# Variants of an antibody Fv against ribosomal protein bL17

The target was bacterial large ribosomal subunit protein bL17: MKHQKNFKRLNMAGPLRMAVLRNQVISLIMNGSLTTTKARAKEARRFAERLVTLARGGNEMTLRRRAKALLPYKEEALVKLFKEIAPRYIERPGGYTRVLLLGRRMSDTAEMARIEWV

The starting antibody Fv was: VH: QVQLQQSGPRLVRPSQTLSLTCAISGDSVSSSNNIWSWIRQSPSRGLEWLGRTWYFGTWQNDYAVSVKSRITVNPDTSRNQFTLQLNSVTPEDTALYYCARTHRIGGKSQQGFDYWGQGTLVTVSS VL: QSALTQPASVSGSPGQSITISCTGTSSDVGSMNYASWYQQHPDKAPKVLLYEVSKRPSGVSSRFSGSKSGNTASLTISGLQAEDQADYHCSSLASVGIRVFGGGTKLTVL

This is the structural model for those sequences.
């Protein structure tokens, strides 16, 4: 069933990957840290830092709308991004997160990491 | 042209609260492009950044770890000033205290501490 | 204790160039990328000379220049003059929302 398998991957991988990414970044914003695989932590870092760079430009309607387009569904996370997280990095134009390697998970040997705000 | 004018007592007893005021002219304490800091200087520790207040949609504060449990920095928009309160002082808090501004260029670049108050020597002694 | 290390003193003769170093223990984000330098004459408030390593505010002489290499920022004063005799302080970010200063360097013009 190659076509059905490939079709399922192509149709579901993009939207599913984005949904997982957004949920992980929401978790990072809401909880201050996230433990996941190293690959997912690095991806979440890029997306989270894009959001902080956007938000530190100013707490204004235009930037809030742009951030909402990137991270819909959780208004509380957007509020926290603009009111608490972005202002902390006002003097730092990048490098708002760190990724800490935690070693391999026994169940599937995946390389694990924790992402957190610096 | 921006000027920062300090005021407050010069002698404080141990265990009391040190309170200083920085009045701003030529700028607004609530401008989102400015950050308002307190810095002190002593022979033993040199310059020491203590904390800041600034407006970014809401009022923001950051404090140095060494004083975080004892310090408060507040704006006063009606008088266009900001204040330092340092609780439970000891002789080790004896220093020359400065207020200072940091200015954001276009919300991105910051020019360091570009304006300073005149300094207030505070002695903590019985 | 200072998170930024500066020499306690430096000296030079009029017309010479001198360099003052400022070394941080920055771990991850290049805190020295946001190094700033301040000149302080006796009984006066500090005055900003440089920010973001090498940028000069308006009104600061081009004799003052800055650079960095790794975790070390440097202030160079060329064409040393008697009025350059002062204390020099470096500053940078230590962590999120936290600023630090070096211990200061006394410059003596011989």
């Amino acid at each position: 069933m190659k076509h059905q398998k490939n079709f399922k991957r192509l149709n579901m991988a993009g939207p599913l990957r984005m949904a997982v990414l957004r949920n992980q970044v929401i978790s990072l914003i809401m909880n201050g840290s996230l433990t996941t695989t190293k690959a997912r932590a690095k991806e979440a870092r890029r997306f989270a830092e894009r959001l902080v760079t956007l938000a530190r430009g100013g707490n204004e309607m235009t930037l809030r709308r742009r951030a909402k387009a990137l991270l819909p569904y959780k208004e509380e996370a957007l509020v926290k991004l603009f009111k608490e997280i972005a202002p902390r990095y006002i003097e730092r134009p990048g490098g708002y997160t760190r990724v800490l390697l935690l070693g391999r998970r026994m169940s599937d040997t995946a390389e694990m990491a924790r992402i957190e705000w610096v | 042209q921006v000027q920062l004018q300090q005021s407050g007592p010069r002698l404080v007893r141990p265990s009391q609260t040190l309170s200083l005021t920085c009045a701003i002219s030529g700028d607004s304490v609530s401008s989102s492009n400015n950050i308002w800091s307190w810095i002190r200087q002593s022979p033993s520790r040199g310059l020491e950044w203590l904390g800041r207040t600034w407006y970014f949609g809401t009022w923001q504060n950051d404090y140095a770890v060494s004083v975080k449990s004892r310090i408060t920095v507040n704006p006063d928009t009606s008088r266009n000033q900001f204040t330092l309160q340092l609780n439970s002082v000891t002789p080790e808090d004896t220093a020359l205290y400065y207020c200072a501004r940091t200015h954001r260029i276009g919300g991105k670049s910051q020019q360091g501490f570009d304006y300073w108050g005149q300094g207030t020597l505070v002695t903590v002694s019985s | 204790q200072s998170a930024l290390t500066q020499p306690a003193s430096v000296s030079g003769s009029p017309g010479q160039s001198i360099t003052i170093s400022c070394t941080g223990t920055s771990s991850d984000v290049g805190s020295m990328n946001y190094a700033s330098w301040y000149q302080q004459h006796p009984d006066k408030a500090p005055k900003v000379l440089l920010y973001e390593v090498s940028k000069r505010p308006s009104g600061v002489s081009s004799r003052f220049s800055g650079s960095k290499s790794g975790n070390t920022a440097s202030l160079t004063i060329s064409g040393l003059q008697a009025e350059d005799q002062a204390d020099y302080h470096c500053s940078s970010l230590a962590s999120v929302g936290i600023r630090v200063f070096g211990g200061g360097t006394k410059l003596t013009v011989l």

All structures, and all gains, losses or ties in binding, were computed rather than measured.

## CDR-H2 and CDR-H3

The VH Gln60Tyr mutant (numbered sequentially along each chain) was built from the starting design and was predicted to be the stronger binder. The glutamine had rested against Pro87 in a target helix. Tyrosine kept that contact and added a hydrogen bond to the backbone of target Lys83, while VH Ile35 gained contact with target Ile90. A ring that could lie against proline while extending a hydroxyl probably suited this helical surface. This mutant became the parent.

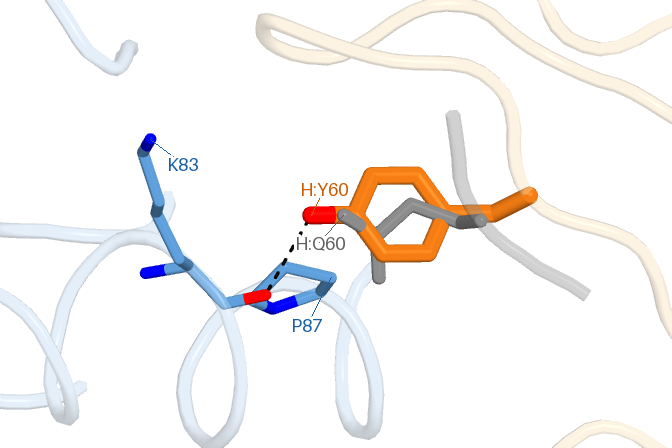
VH Gln60Tyr with target Lys83 and Pro87, showing the old side chain in gray, the new one in orange and target residues in blue. In every panel, a dashed line is a polar contact in that particular model; the discussion ignores those that don't recur across predictions.

VH Arg104Ile, within CDR-H3, was predicted to disfavor binding strongly. Despite lying near the like charge of target Arg56, the arginine had hydrogen-bonded to that residue's backbone and packed against target Ile90. The mutant could not be placed reliably on the target. A short, branched side chain presumably lacked the reach and hydrogen-bond donors needed here.

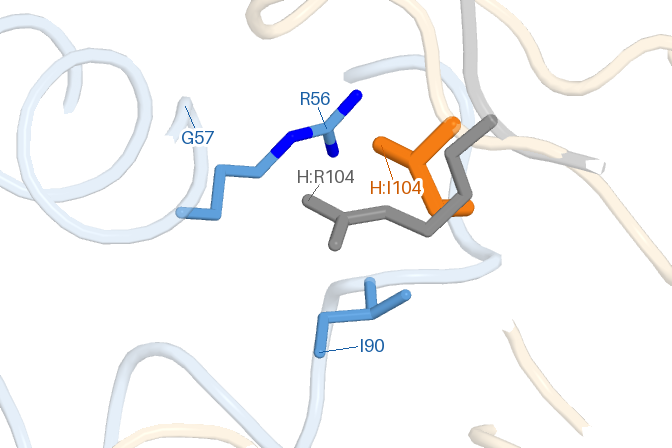
VH Arg104Ile beside target Arg56, Gly57 and Ile90.

VH Trp54Arg, applied to the parent, yielded a much looser predicted binder. The tryptophan had covered target Pro87 and Ile90, and no dependable model of the complex emerged with arginine in its place. These two nonpolar target residues were probably poor partners for a flexible, charged side chain.

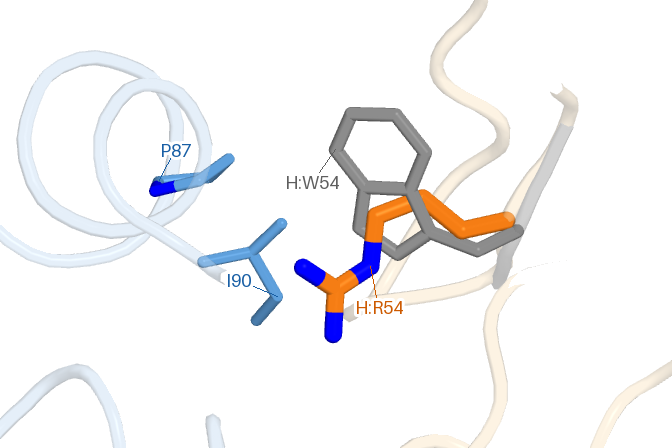
VH Trp54Arg laid onto the parent's pose, with target Pro87 and Ile90.

VH Arg52Leu was flagged for a large predicted loss of affinity. In the parent, this CDR-H2 arginine lay against target Glu91 and formed a salt bridge with it. The mutant's binding geometry remained uncertain, but leucine could offer the carboxylate neither a charge nor a hydrogen bond, which plausibly accounted for the loss. The parent was retained.

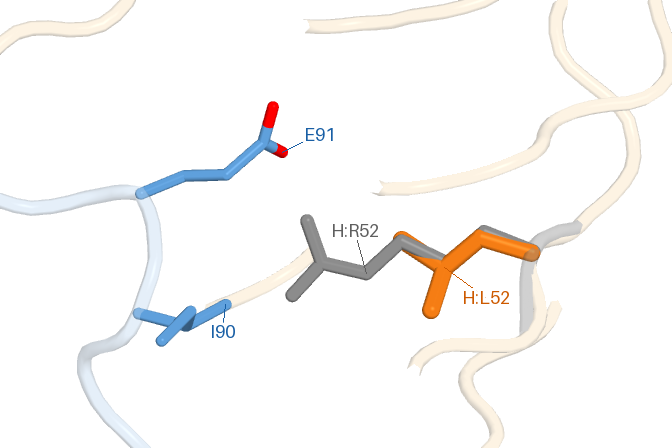
VH Arg52Leu laid onto the parent's pose, with target Ile90 and Glu91.

## CDR-L3 and the VH loops

In the mutant VH Trp54Phe/VL Val96Pro, predicted target binding was greatly enhanced. Phenylalanine preserved the tryptophan's contacts with target Pro87 and Ile90, suggesting that a smaller aromatic group sufficed. In CDR-L3, proline kept the valine's contacts with target Arg88 and Tyr89 and also reached target Val118. Elsewhere, VH Tyr60 settled against target Lys83, and VH Arg52 lost its packing against target Glu91. Proline may have stiffened the loop in a useful shape, although neither swap was tested alone. Both were carried forward in the new parent.

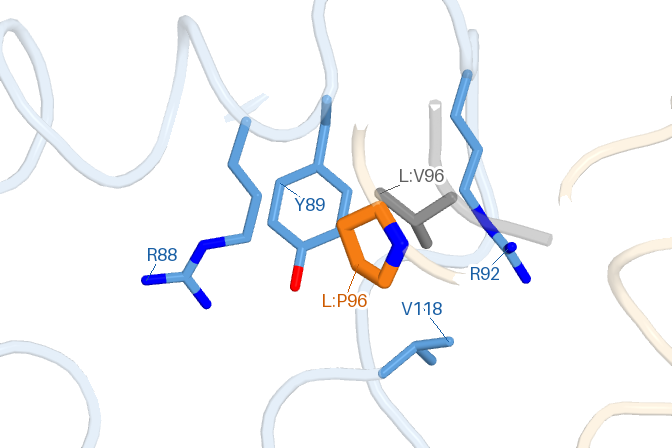
VL Val96Pro with target Arg88, Tyr89, Arg92 and Val118.

The double swap VH Thr102His/VH Gln111Tyr was judged neutral for computed binding. Histidine hydrogen-bonded to target Glu91, as threonine had, and also packed against it. Neither glutamine nor tyrosine at VH position 111 made a consistent target contact. Further contacts appeared between VH Gln110 and target Pro93 and between VL Leu93 and target Glu91, but brought no net benefit. Neither swap was kept.

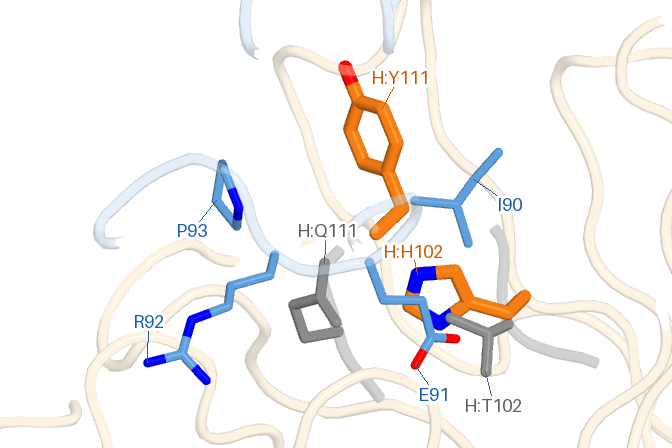
VH Thr102His/VH Gln111Tyr with target Ile90, Glu91, Arg92 and Pro93.

The VL Gly97Thr mutant was built from the parent and was modelled as the stronger binder. Glycine had only grazed target Arg88, whereas threonine packed against it, and the neighbouring VL Pro96 gained contact with target Arg92. A small side chain probably filled unused space, and it may also have restrained a backbone that glycine had left flexible. This mutant became the parent.

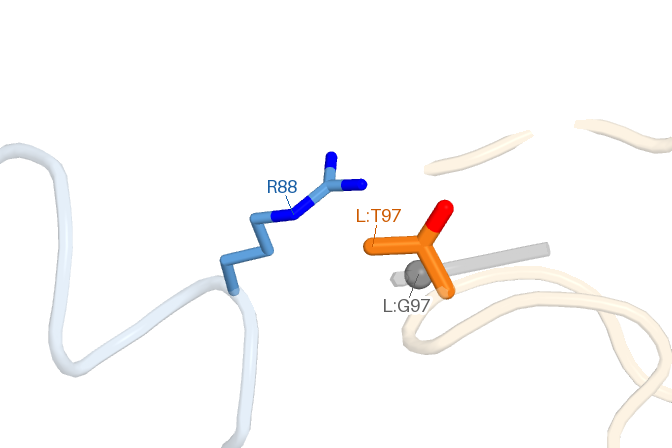
VL Gly97Thr beside target Arg88.

VL Pro96Asp, within CDR-L3, was predicted to disfavor binding. Proline had touched target Arg88, Tyr89, Arg92 and Val118. Aspartate stayed against target Arg88 and Tyr89 and formed a salt bridge with the arginine, but lost the other contacts. The new charge pair apparently did not repay the lost packing and the cost of drawing a carboxylate out of water, and proline was retained.

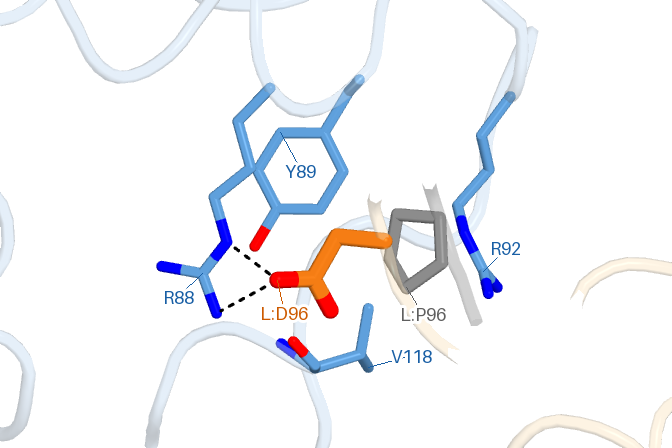
VL Pro96Asp with target Arg88, Tyr89, Arg92 and Val118.

## VH residues facing target Arg56

VH Phe56Trp, applied to the parent, yielded a looser predicted binder. The phenylalanine had bridged two stretches of the target, touching Arg56, Gly58 and Asn59 in one and Ala86, Pro87 and Ile90 in the other. Tryptophan picked up target Gly57 but gave up target Asn59 and Ala86. Elsewhere, VH Arg104 gained a hydrogen bond to the backbone of target Ile90, while VL Leu93 lost contact with target Arg92. The larger ring probably fitted less well between the two stretches.

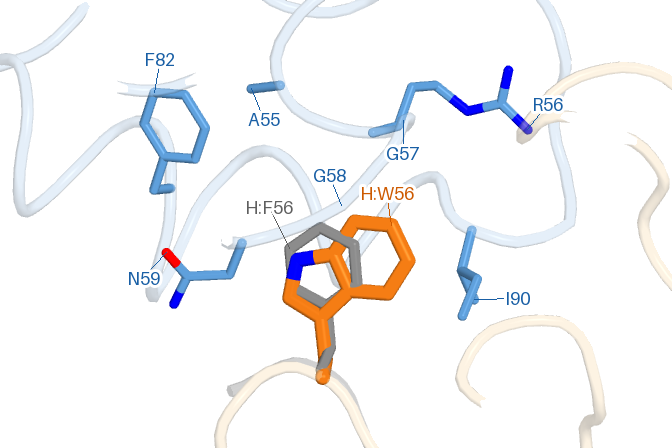
VH Phe56Trp with target Ala55 through Asn59, Phe82 and Ile90.

VH Phe56Tyr was flagged for a predicted loss of affinity. Tyrosine kept most of the phenylalanine's packing, losing only target Ala86, and formed hydrogen bonds to the backbone of target Ala55, Arg56 and Gly58. Such bonds replace ones that polar groups would otherwise make with water, so they may have added too little to offset the burial of a hydroxyl. Phenylalanine stayed in the parent.

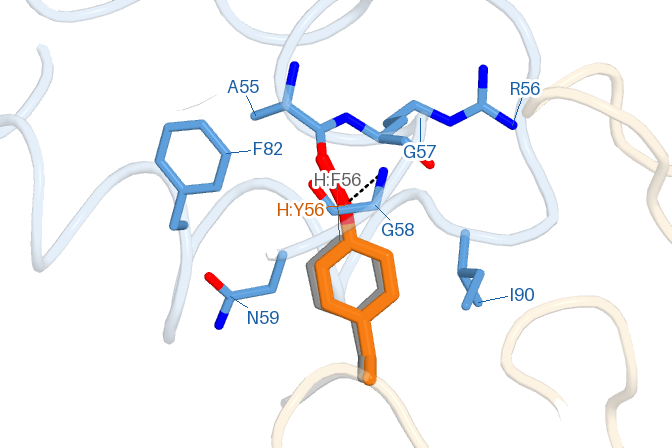
VH Phe56Tyr with target Ala55 through Asn59, Phe82 and Ile90.

In the mutant VH Lys108Arg, predicted target binding was essentially preserved. The lysine had been linked to target Arg56 by a backbone hydrogen bond, whereas arginine only brushed target Arg56 and Pro93. That bond was perhaps of little consequence, leaving the two long, positive residues interchangeable. The swap was not carried forward.

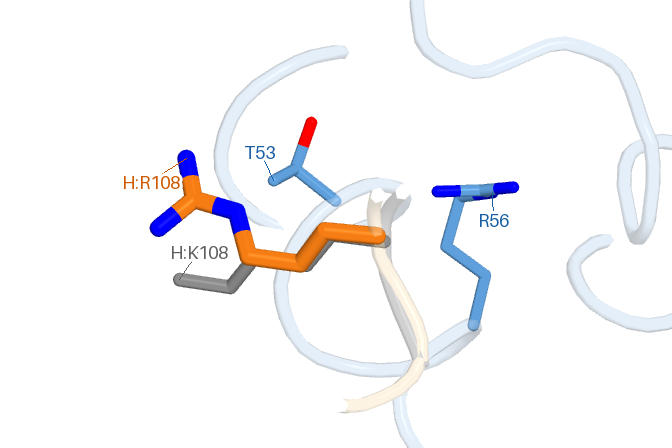
VH Lys108Arg near target Thr53 and Arg56.

## CDR-H2 and the VL loops

The double swap VH Tyr60Met/VL Thr97Tyr was judged destabilizing for the modelled complex. Methionine still lay against target Pro87 but lost both the packing and the backbone hydrogen bond at target Lys83. In VL, tyrosine made only glancing contact with target Arg88, against which threonine had packed, and VL Pro96 no longer reached target Arg92. Because both sites lost contacts, the decline could not be assigned to one swap.

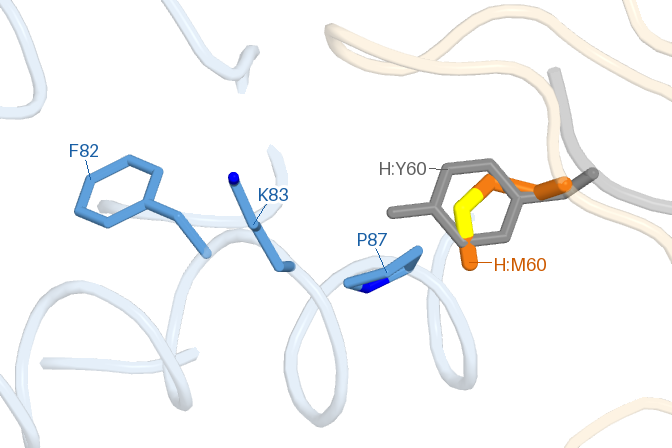
VH Tyr60Met with target Phe82, Lys83 and Pro87.

The VH Phe54Ser/VH Phe56Tyr mutant was built from the same parent and was predicted to be by far the weaker binder. Both phenylalanines had rested on target Pro87 and Ile90, and the mutant gave no trustworthy bound structure. VH Phe56Tyr alone had been less damaging, which suggested that removing the ring at VH position 54 added to the loss, probably because serine was too small and polar to cover this patch.

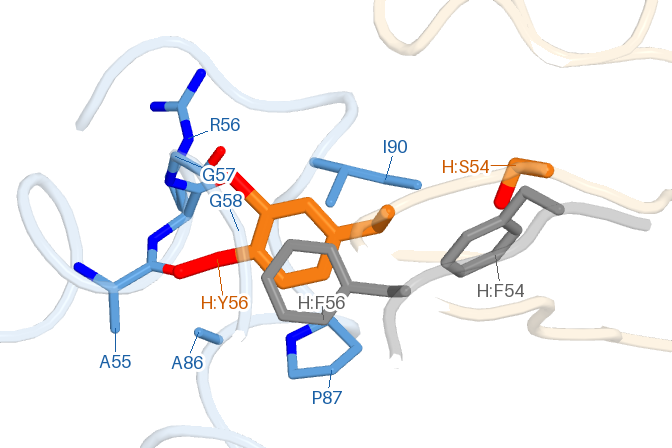
VH Phe54Ser/VH Phe56Tyr with target Ala55 through Gly58, Ala86, Pro87 and Ile90.

VH Phe56Gln/VL Pro96Trp, within CDR-H2 and CDR-L3, was computed to disfavor binding strongly. Glutamine formed a main-chain hydrogen bond with the backbone of target Asn59 but, of the phenylalanine's broad packing, kept only target Ile90. Tryptophan touched target Arg88 and lost the proline's contacts with target Tyr89, Arg92 and Val118. New contacts elsewhere, including a hydrogen bond from VH Tyr60 to the backbone of target Phe82, did not compensate. Poorer packing at either or both sites was the likely cause.

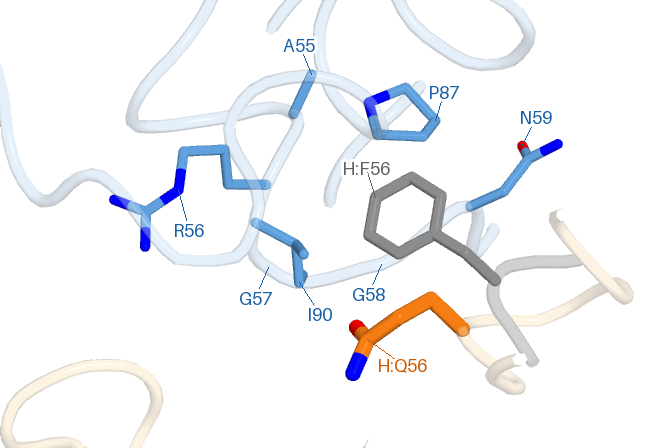
VH Phe56Gln with target Ala55 through Asn59, Pro87 and Ile90.

VH Tyr60Asp/VL Glu52Met, applied to the parent, yielded a much looser predicted binder, which sat differently on the target. The tyrosine's contacts with target Lys83 and Pro87 gave way to salt bridges from aspartate to target Arg64 and Lys83 and a hydrogen bond to target Asn59. In CDR-L2, glutamate had skimmed target Pro93, and methionine found no regular partner. The salt bridges belonged to a rearranged complex, so they could not be read as additions to the parent's interface. Neither swap was tested alone, and neither was kept.

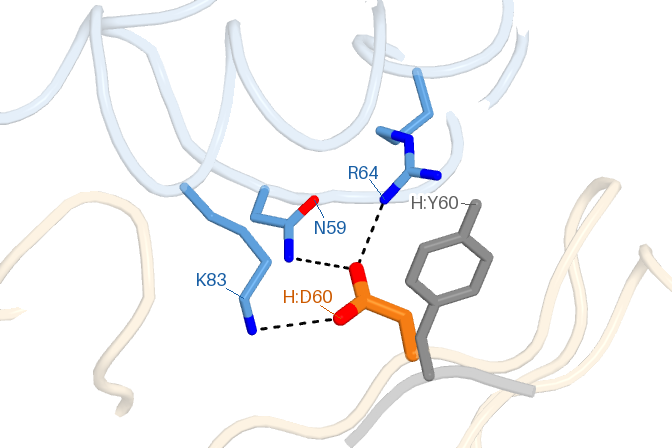
VH Tyr60Asp with the parent laid onto the mutant's pose, showing target Asn59, Arg64 and Lys83.

VL Arg99Tyr was flagged as leaving predicted affinity about unchanged. The arginine had made only marginal contact with target Glu91 in the parent, whereas tyrosine packed against it and formed a hydrogen bond. Meanwhile, VL Pro96 lost contact with target Arg88. The gain and loss may have cancelled, or the target glutamate may already have been adequately paired by VH Arg52 and VH Thr102. The parent was retained.

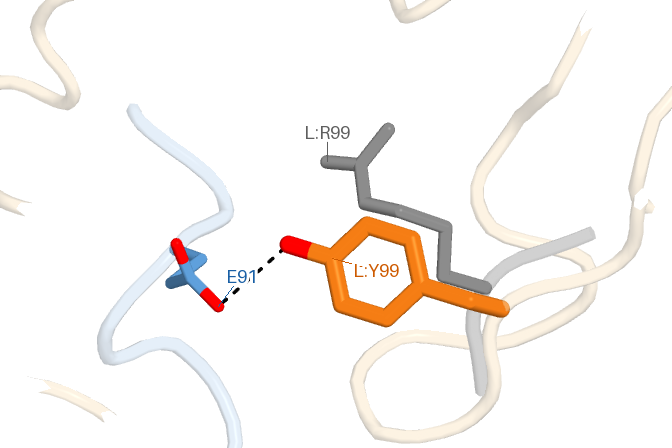
VL Arg99Tyr beside target Glu91.

## The whole interface

The best design carried VH Trp54Phe/VH Gln60Tyr/VL Val96Pro/VL Gly97Thr. It was predicted to bind far better than the starting Fv, and its interface was modelled with confidence.

Its sequence was: VH: QVQLQQSGPRLVRPSQTLSLTCAISGDSVSSSNNIWSWIRQSPSRGLEWLGRTFYFGTWYNDYAVSVKSRITVNPDTSRNQFTLQLNSVTPEDTALYYCARTHRIGGKSQQGFDYWGQGTLVTVSS VL: QSALTQPASVSGSPGQSITISCTGTSSDVGSMNYASWYQQHPDKAPKVLLYEVSKRPSGVSSRFSGSKSGNTASLTISGLQAEDQADYHCSSLASPTIRVFGGGTKLTVL

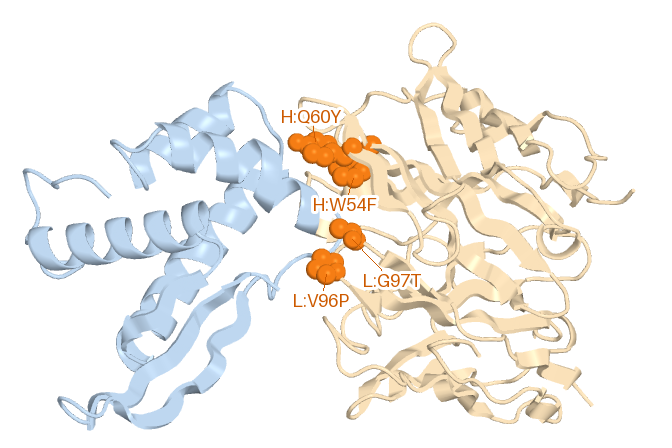
The final complex, with the target in pale blue, the Fv in pale orange and side chains that differ from the start as orange spheres.

The predictions favored an aromatic CDR-H2 surface over target Pro87 and Ile90: a ring at VH 54, phenylalanine in particular at VH 56, and tyrosine at VH 60 reaching the backbone of target Lys83. They also favored keeping VH Arg52 paired with target Glu91 and VH Arg104 bonded to the backbone of target Arg56. In CDR-L3, the compact VL Pro96 and VL Thr97 best suited the surface around target Arg88. VH positions 102, 108 and 111 and VL position 99 tolerated the swaps tried, without benefit.

The models argued against replacing VH Arg52 or VH Arg104 with an aliphatic residue, placing a charged or small polar residue at VH 54, enlarging or hydroxylating VH Phe56, and giving up close packing at VL 96 for a salt bridge. On this target, extra polar contacts were generally not predicted to help when they came at the expense of a close nonpolar fit.